User: The target is hemerythrin, from bacteria.

Target sequence: MAFFTWEDRYSVNVFEMDEQHKKLVKMLNDLFEAMLSGKGREIVGKVLTDLVAYTKVHFSAEEELMRKNAYPDLLNHKKEHDALAKKAIELDQKFHSTKMSLTVETGNFLKDWLTNHILYTDKKYGQYLNAKGLK

Starting binder: MSKEEKKKEMKKQFEEFREEFIREFFKRKGVDEDDEESLKEFFKSEDADDFAFAMEVFKWGREILTSSLQ

A model of the two together, with the target as the first chain:
Amino acid sequence: MAFFTWEDRYSVNVFEMDEQHKKLVKMLNDLFEAMLSGKGREIVGKVLTDLVAYTKVHFSAEEELMRKNAYPDLLNHKKEHDALAKKAIELDQKFHSTKMSLTVETGNFLKDWLTNHILYTDKKYGQYLNAKGLK
Amino acid sequence: MSKEEKKKEMKKQFEEFREEFIREFFKRKGVDEDDEESLKEFFKSEDADDFAFAMEVFKWGREILTSSLQ
């Protein structure tokens, strides 16, 4: 199954960064494939941990390149990287806990997704049945 | 192609990927996404936790990849 495909138009014209971005894409695809294929919690967890570790390596390399070239927006990039790295650690810890529990954010996502999916489907289906005389 | 256009195109591909993942996940779990009772039973099960986690990973992964275009 094709998940996310790297395309040359995504290039940032820096060879080392493009290669690291391609590796991130591959590792993301591998993680989603593992979750979808039911490869077992230990294998999914290993793939997740490796991706989280590589994300930190990539962010550090990108920040160093920006620093060496006096990139004017480095501080904003680092702030964004720090937030994403913190989220990555939280995802990794959540997955490896002995008991997975829904966070407020996760519960809100499920509630919103279910509401949009069921409410629109249910309302539409109910209107169809009512038009056919069923109540 | 501008940075904004690249980000928009990447987000579009990622949303298409998310939709495909959701369809395949429900298919493999035997969930009928057009059946309210099937969905209700799914969201009571432990598979809902795996689904929710996958959706958090999608959100995070989208931000990781779009941040790389800066």

Reply: All structures and binding outcomes here are computed predictions, not laboratory measurements.

User: The binder's M1 touches target R9, and in its first helix F14 touches target F4 and F25 touches target L36. Would M1->A + F14->R + F25->W loosen its grip?

Reply: Yes, the predicted grip is far looser, so the starting design stays. W25 reaches target F3, F32, M35 and L36, but A1 and R14 make no lasting contact, and the binder shifts, losing its hold around target R9 and S11. Arginine may suit the greasy F4 site poorly, though no mutation can be blamed individually.

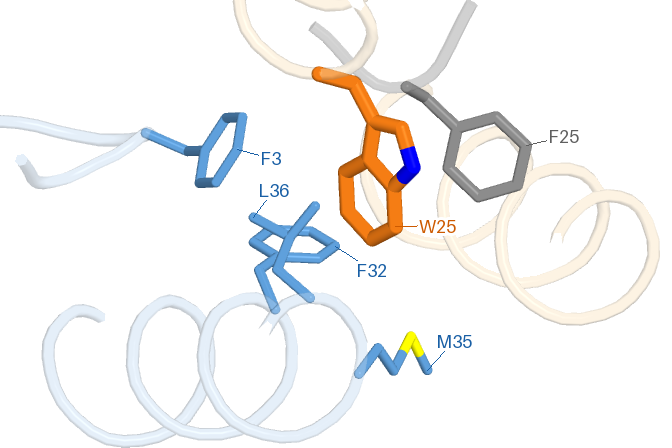
F25->W beside target F3, F32, M35 and L36, with the old side chain gray, the new one orange and target residues blue. Dashes in these pictures mark polar contacts in a single prediction; only those that persist from model to model count as bonds in the text.

User: F53, in the binder's third helix, lies against target M35, L48, L91, F95 and M100. Is F53->V neutral?

Reply: No, it is predicted to be very detrimental and is dropped. Valine keeps only F95 and M100, probably because it is too short to fill this hydrophobic pocket.

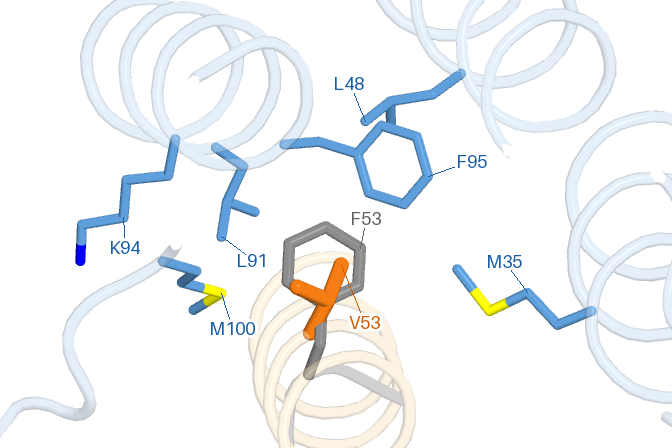
F53->V among target M35, L48, L91 and F95.

User: K3, in the first helix, only grazes target Y71. Is K3->R likely to reinforce the interaction?

Reply: Yes, the prediction improves, making this the best design so far. Arginine also just grazes Y71, and binder F21 picks up target M1. These contacts don't clearly explain the gain.

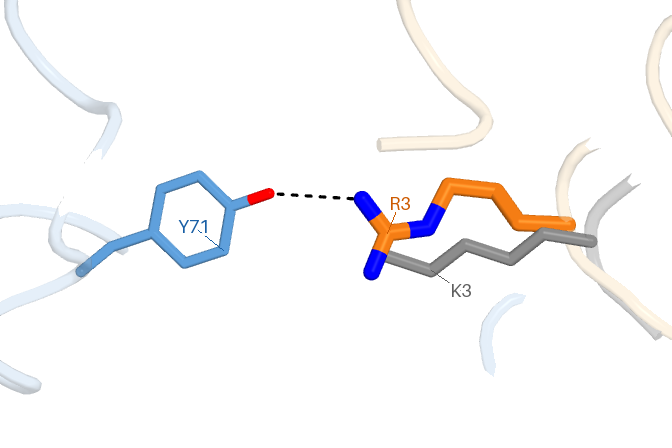
K3->R near target Y71.

User: Binder E9 forms a salt bridge with target R9, D47 in the third helix has no stable contact, and the terminal Q70 brushes target Y71 and H77. Would you expect E9->A + D47->E + Q70->N to help?

Reply: Yes, it should help, and all three carry forward. A9 still touches R9 without the salt bridge, and E47 remains unengaged. N70 hydrogen-bonds to target E80 and, through backbone, to Y71. That may anchor the binder's tail, but the credit belongs to the set.

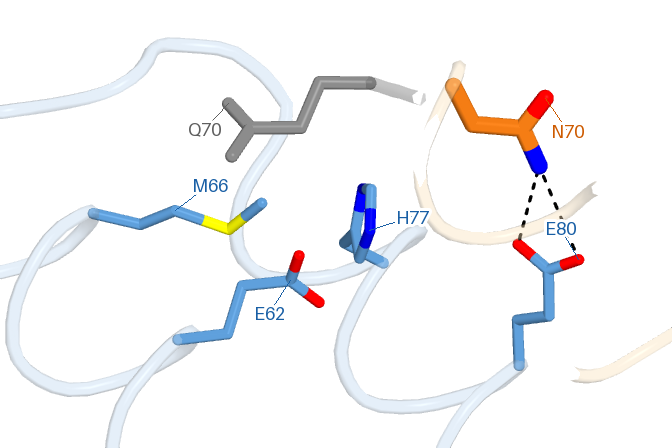
Q70->N near target H77 and E80.

User: Binder F14 now rests on target F4 and L28. Would F14->W cost any grip?

Reply: No, the modelled grip tightens, giving the best design so far. Tryptophan keeps both contacts and adds target F32, so its larger ring probably fills this hydrophobic patch better.

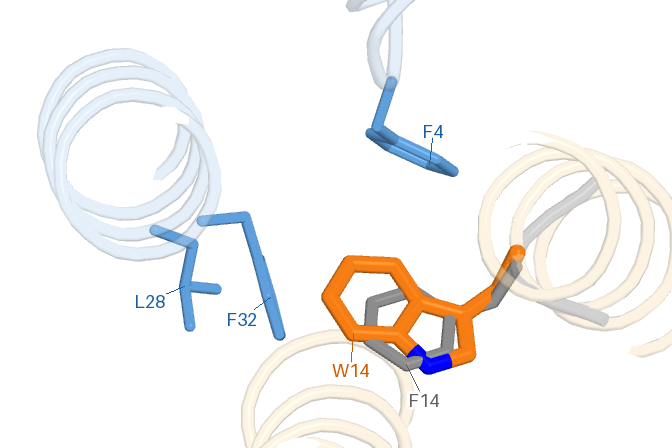
F14->W with target F4, L28 and F32.

User: Q13, in the first helix, touches target F4 and hydrogen-bonds to E7, Y10 and the T5 backbone. In the third helix, A48 skims target L110 and M55 touches F109. Is Q13->I + A48->I + M55->W neutral?

Reply: No, it is predicted to be far worse and is discarded. No reliable bound arrangement emerges. Isoleucine cannot make glutamine's side-chain hydrogen bonds, but added bulk at 48 or 55 could also be responsible.

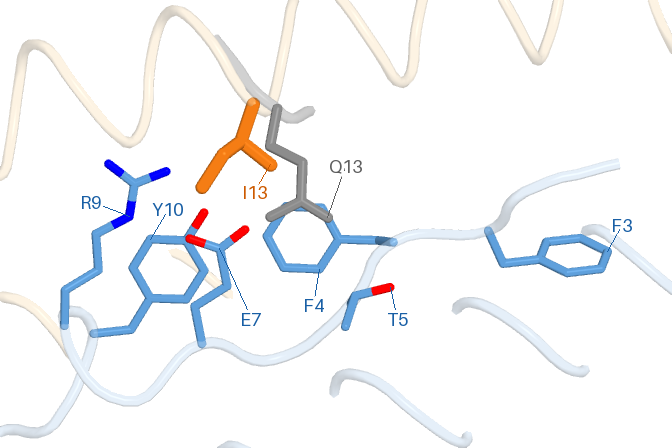
Q13->I overlaid on the earlier design's pose, near target T5, E7 and Y10.

User: Binder M10 contacts target F4 and Y10, Q13 has its hydrogen bonds, and E63 in the third helix brushes target L84. Is M10->Y + Q13->N + E63->Q likely to reinforce binding?

Reply: No, binding is likely undermined badly, so none is kept. Binder Y10 retains methionine's partners and Q63 settles against L84. The shorter N13 still bonds to target E7 and Y10 but loses F4 and T5. Reach may matter here, though the three effects can't be separated.

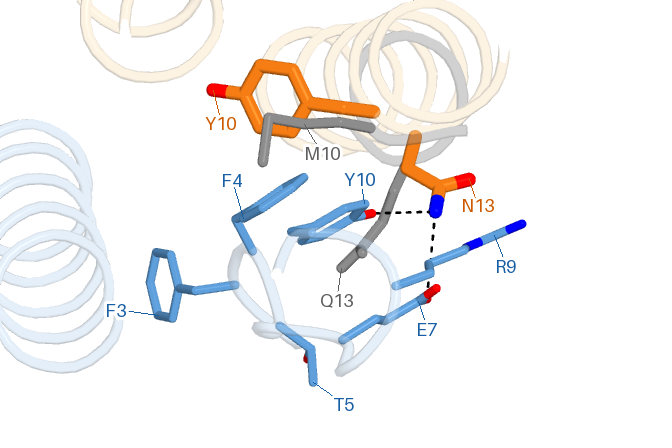
Q13->N + M10->Y near target F4, T5, E7 and Y10.

User: I22, in the first helix, leans on target W113. Would you expect I22->V to help?

Reply: No, predicted engagement is about the same, so I22 stays. Valine still reaches W113, suggesting the extra carbon is dispensable.

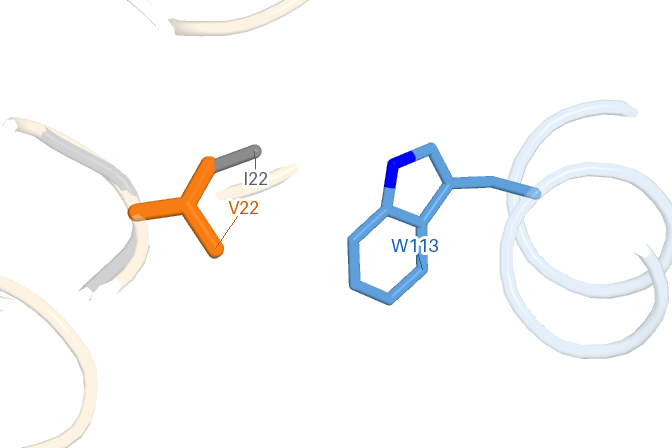
I22->V beside target W113.

User: Alongside Q13's hydrogen bonds, binder F17 contacts target M1, F3, F4 and F32, and F58 in the third helix also meets F32. Would Q13->R + F17->L + F58->K loosen the grip?

Reply: Yes, drastically in the prediction, which finds no dependable placement, so the design is dropped. Removing two rings from an aromatic cluster and putting a charge beside it are plausible causes, as is disturbing Q13's bonds.

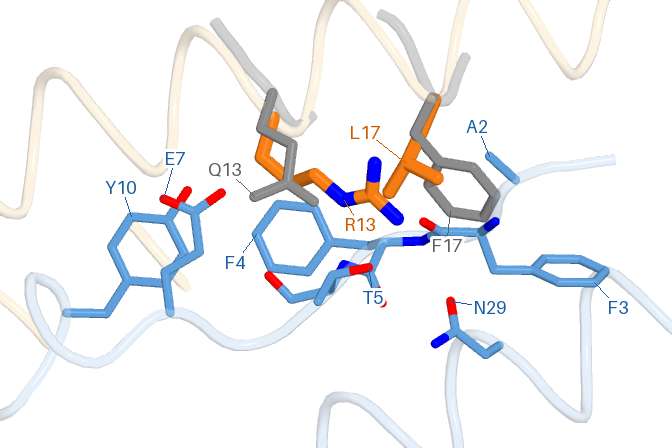
F17->L + Q13->R overlaid on the earlier design's pose, near target F3, F4, T5 and Y10.

User: V57, in the third helix, sits against target F32 and M35. Is V57->E neutral?

Reply: No, it is computed to be severely detrimental and is rejected. The binder no longer docks convincingly, probably because burying a carboxylate among nonpolar side chains is costly.

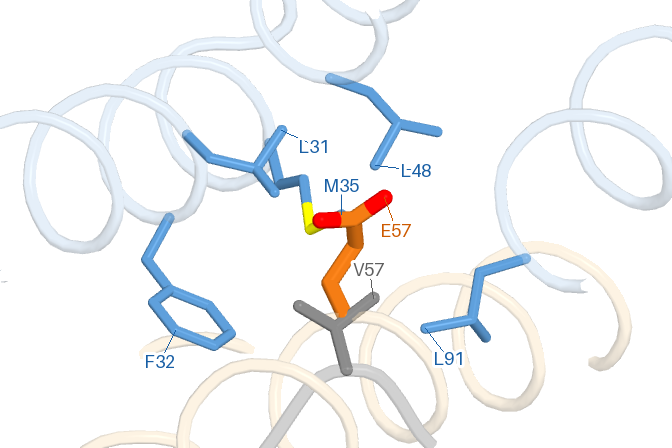
V57->E overlaid on the earlier design's pose, among target L31, F32 and M35.

User: F51, early in the third helix, touches target L110 and W113. Is F51->W likely to reinforce the interaction?

Reply: No, it is likely left much as is, and F51 stays. Tryptophan keeps L110 and trades W113 for F109, apparently an even exchange.

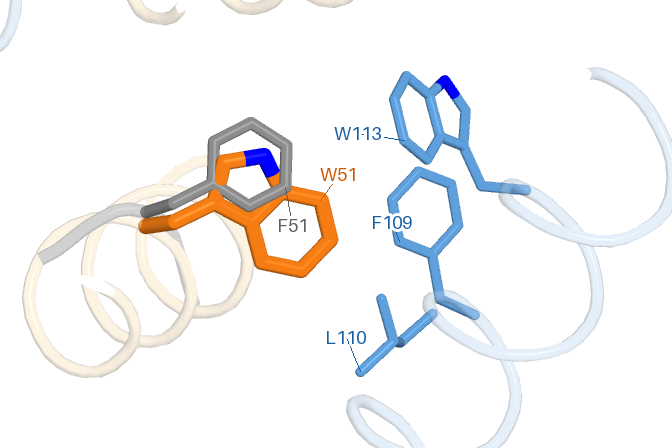
F51->W with target F109, L110 and W113.

User: The binder's neighboring A52 touches target L110. Would you expect A52->P to help?

Reply: No, it should hinder engagement, so alanine stays. Proline adds target T106 and F109, but binder F25, F51 and F53 each lose a contact. Its rigid ring may distort the helix or nudge it out of place.

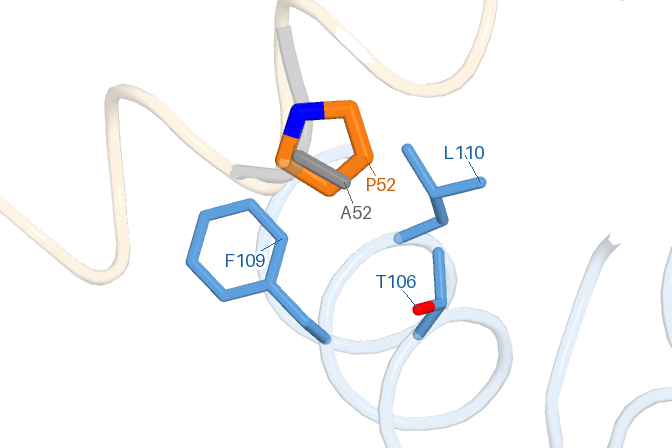
A52->P near target T106, F109 and L110.

User: F26, in the first helix, rests on target W113. Would F26->L weaken the grip?

Reply: No, the predicted grip is about the same, and F26 is retained. Leucine only skims W113, so close ring contact here seems to contribute little.

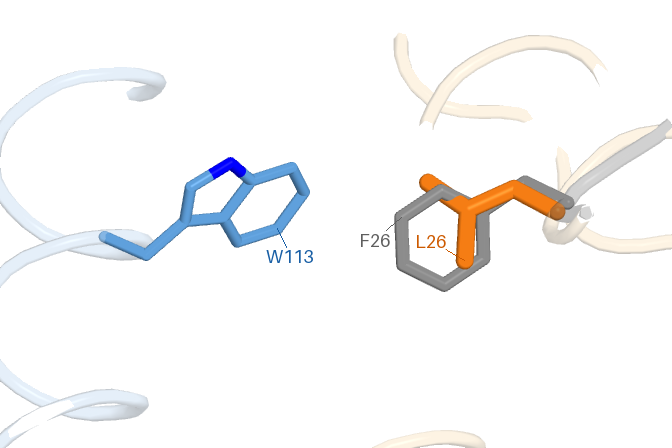
F26->L beside target W113.

User: Back at binder I22, against target W113, is I22->M neutral?

Reply: Yes, roughly neutral in the prediction, so it isn't adopted. Methionine keeps W113, although a few contacts elsewhere fade. As with valine, a moderate hydrophobic side chain seems sufficient.

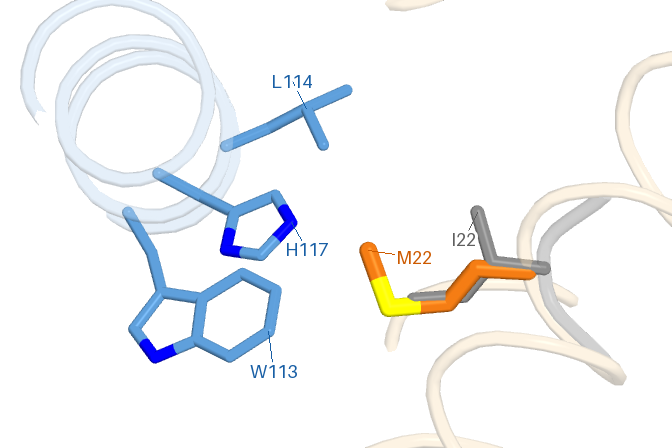
I22->M near target W113, L114 and H117.

User: And binder F51, on target L110 and W113: is F51->L likely to reinforce binding?

Reply: No, binding is likely about unchanged, and F51 remains. Leucine holds L110 but not W113, suggesting an aromatic ring is optional.

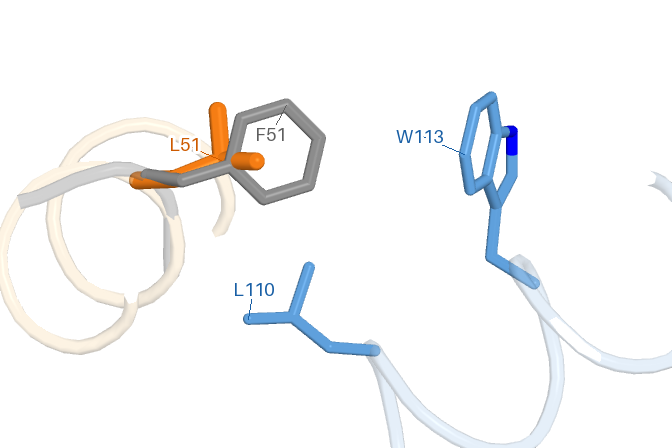
F51->L with target L110 and W113.

User: A9, in the first helix, touches target R9. Would you expect A9->G to help?

Reply: No, modelled engagement seems unaffected, so A9 stays. Glycine only brushes target R9 and Y10, so the methyl group probably adds little.

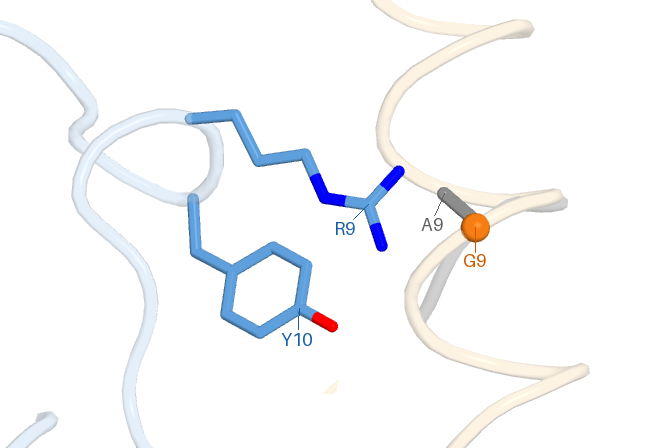
A9->G near target R9 and Y10.

User: In the first helix, F17 meets target M1, F3, F4 and F32, F21 meets F32, M35 and L36, and F26 meets W113. Would F17->L + F21->Y + F26->V loosen the grip?

Reply: Yes, the predicted grip is far weaker, with no credible bound structure, and the design is discarded. Smaller residues may leave gaps, and tyrosine brings a hydroxyl to a greasy patch. Both designs containing F17->L fare badly, but neither isolates it.

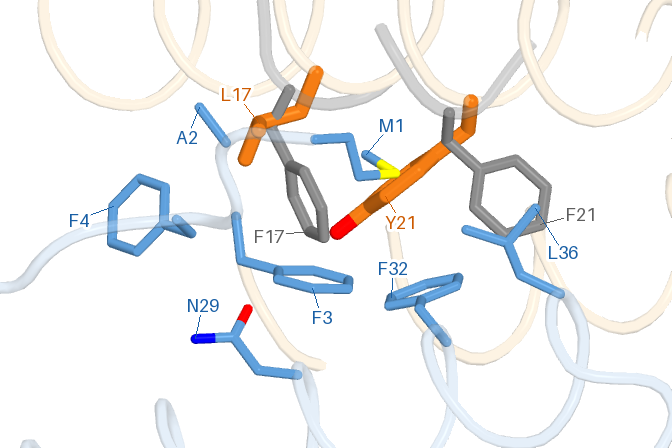
F21->Y + F17->L overlaid on the earlier design's pose, near target F3, F4, F32 and L36.

User: Is F51->G neutral, given that binder F51 touches target L110 and W113?

Reply: No, it is predicted to be very detrimental and is not kept. Glycine makes no lasting contact, the binder shifts, and its F26, F43 and M55 lose target W113 or F109. Since leucine and tryptophan are tolerated, the position seems to need hydrophobic bulk, though glycine may also destabilize the helix.

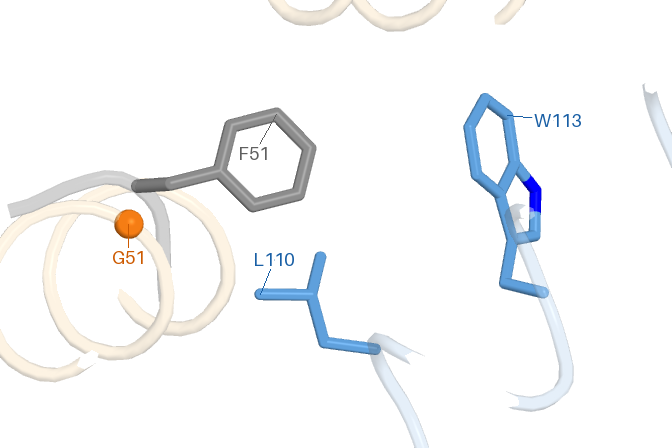
F51->G near target L110 and W113.

User: Which design is best overall, and what does this target want?

Reply: The best carries K3->R + E9->A + D47->E + Q70->N + F14->W. Its interface is confidently modelled, and its predicted binding is far better than the starting design's.

Final binder: MSREEKKKAMKKQWEEFREEFIREFFKRKGVDEDDEESLKEFFKSEEADDFAFAMEVFKWGREILTSSLN

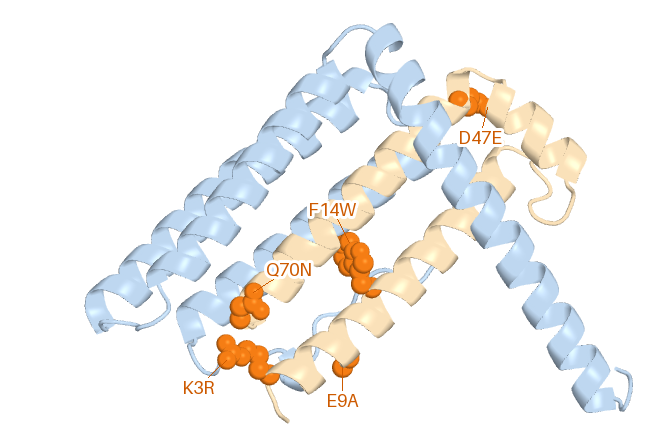
The final complex, with the target pale blue, the binder pale orange and side chains that differ from the start as orange spheres.

The predictions favor broad hydrophobic coverage. Against target F4, L28 and F32, they prefer tryptophan at binder position 14, with F17, F21 and F58 around F32. They favor a large ring at 53 for the pocket by target L48, L91 and F95, and a nonpolar residue at 57. Binder W60, I64 and L65 also pack extensively, but are untested. Near target L110 and W113, position 51 accepts leucine, phenylalanine or tryptophan, and 22 and 26 tolerate modest hydrophobic swaps.

Among polar residues, the favored design has R3, N70 bonding to target E80, and Q13 bonding to target T5, E7 and Y10, although Q13 is only ever changed alongside other residues. The predictions argue against charge at 57, valine at 53, glycine at 51, proline at 52 and, less certainly, stripping aromatic rings from around target F4 and F32.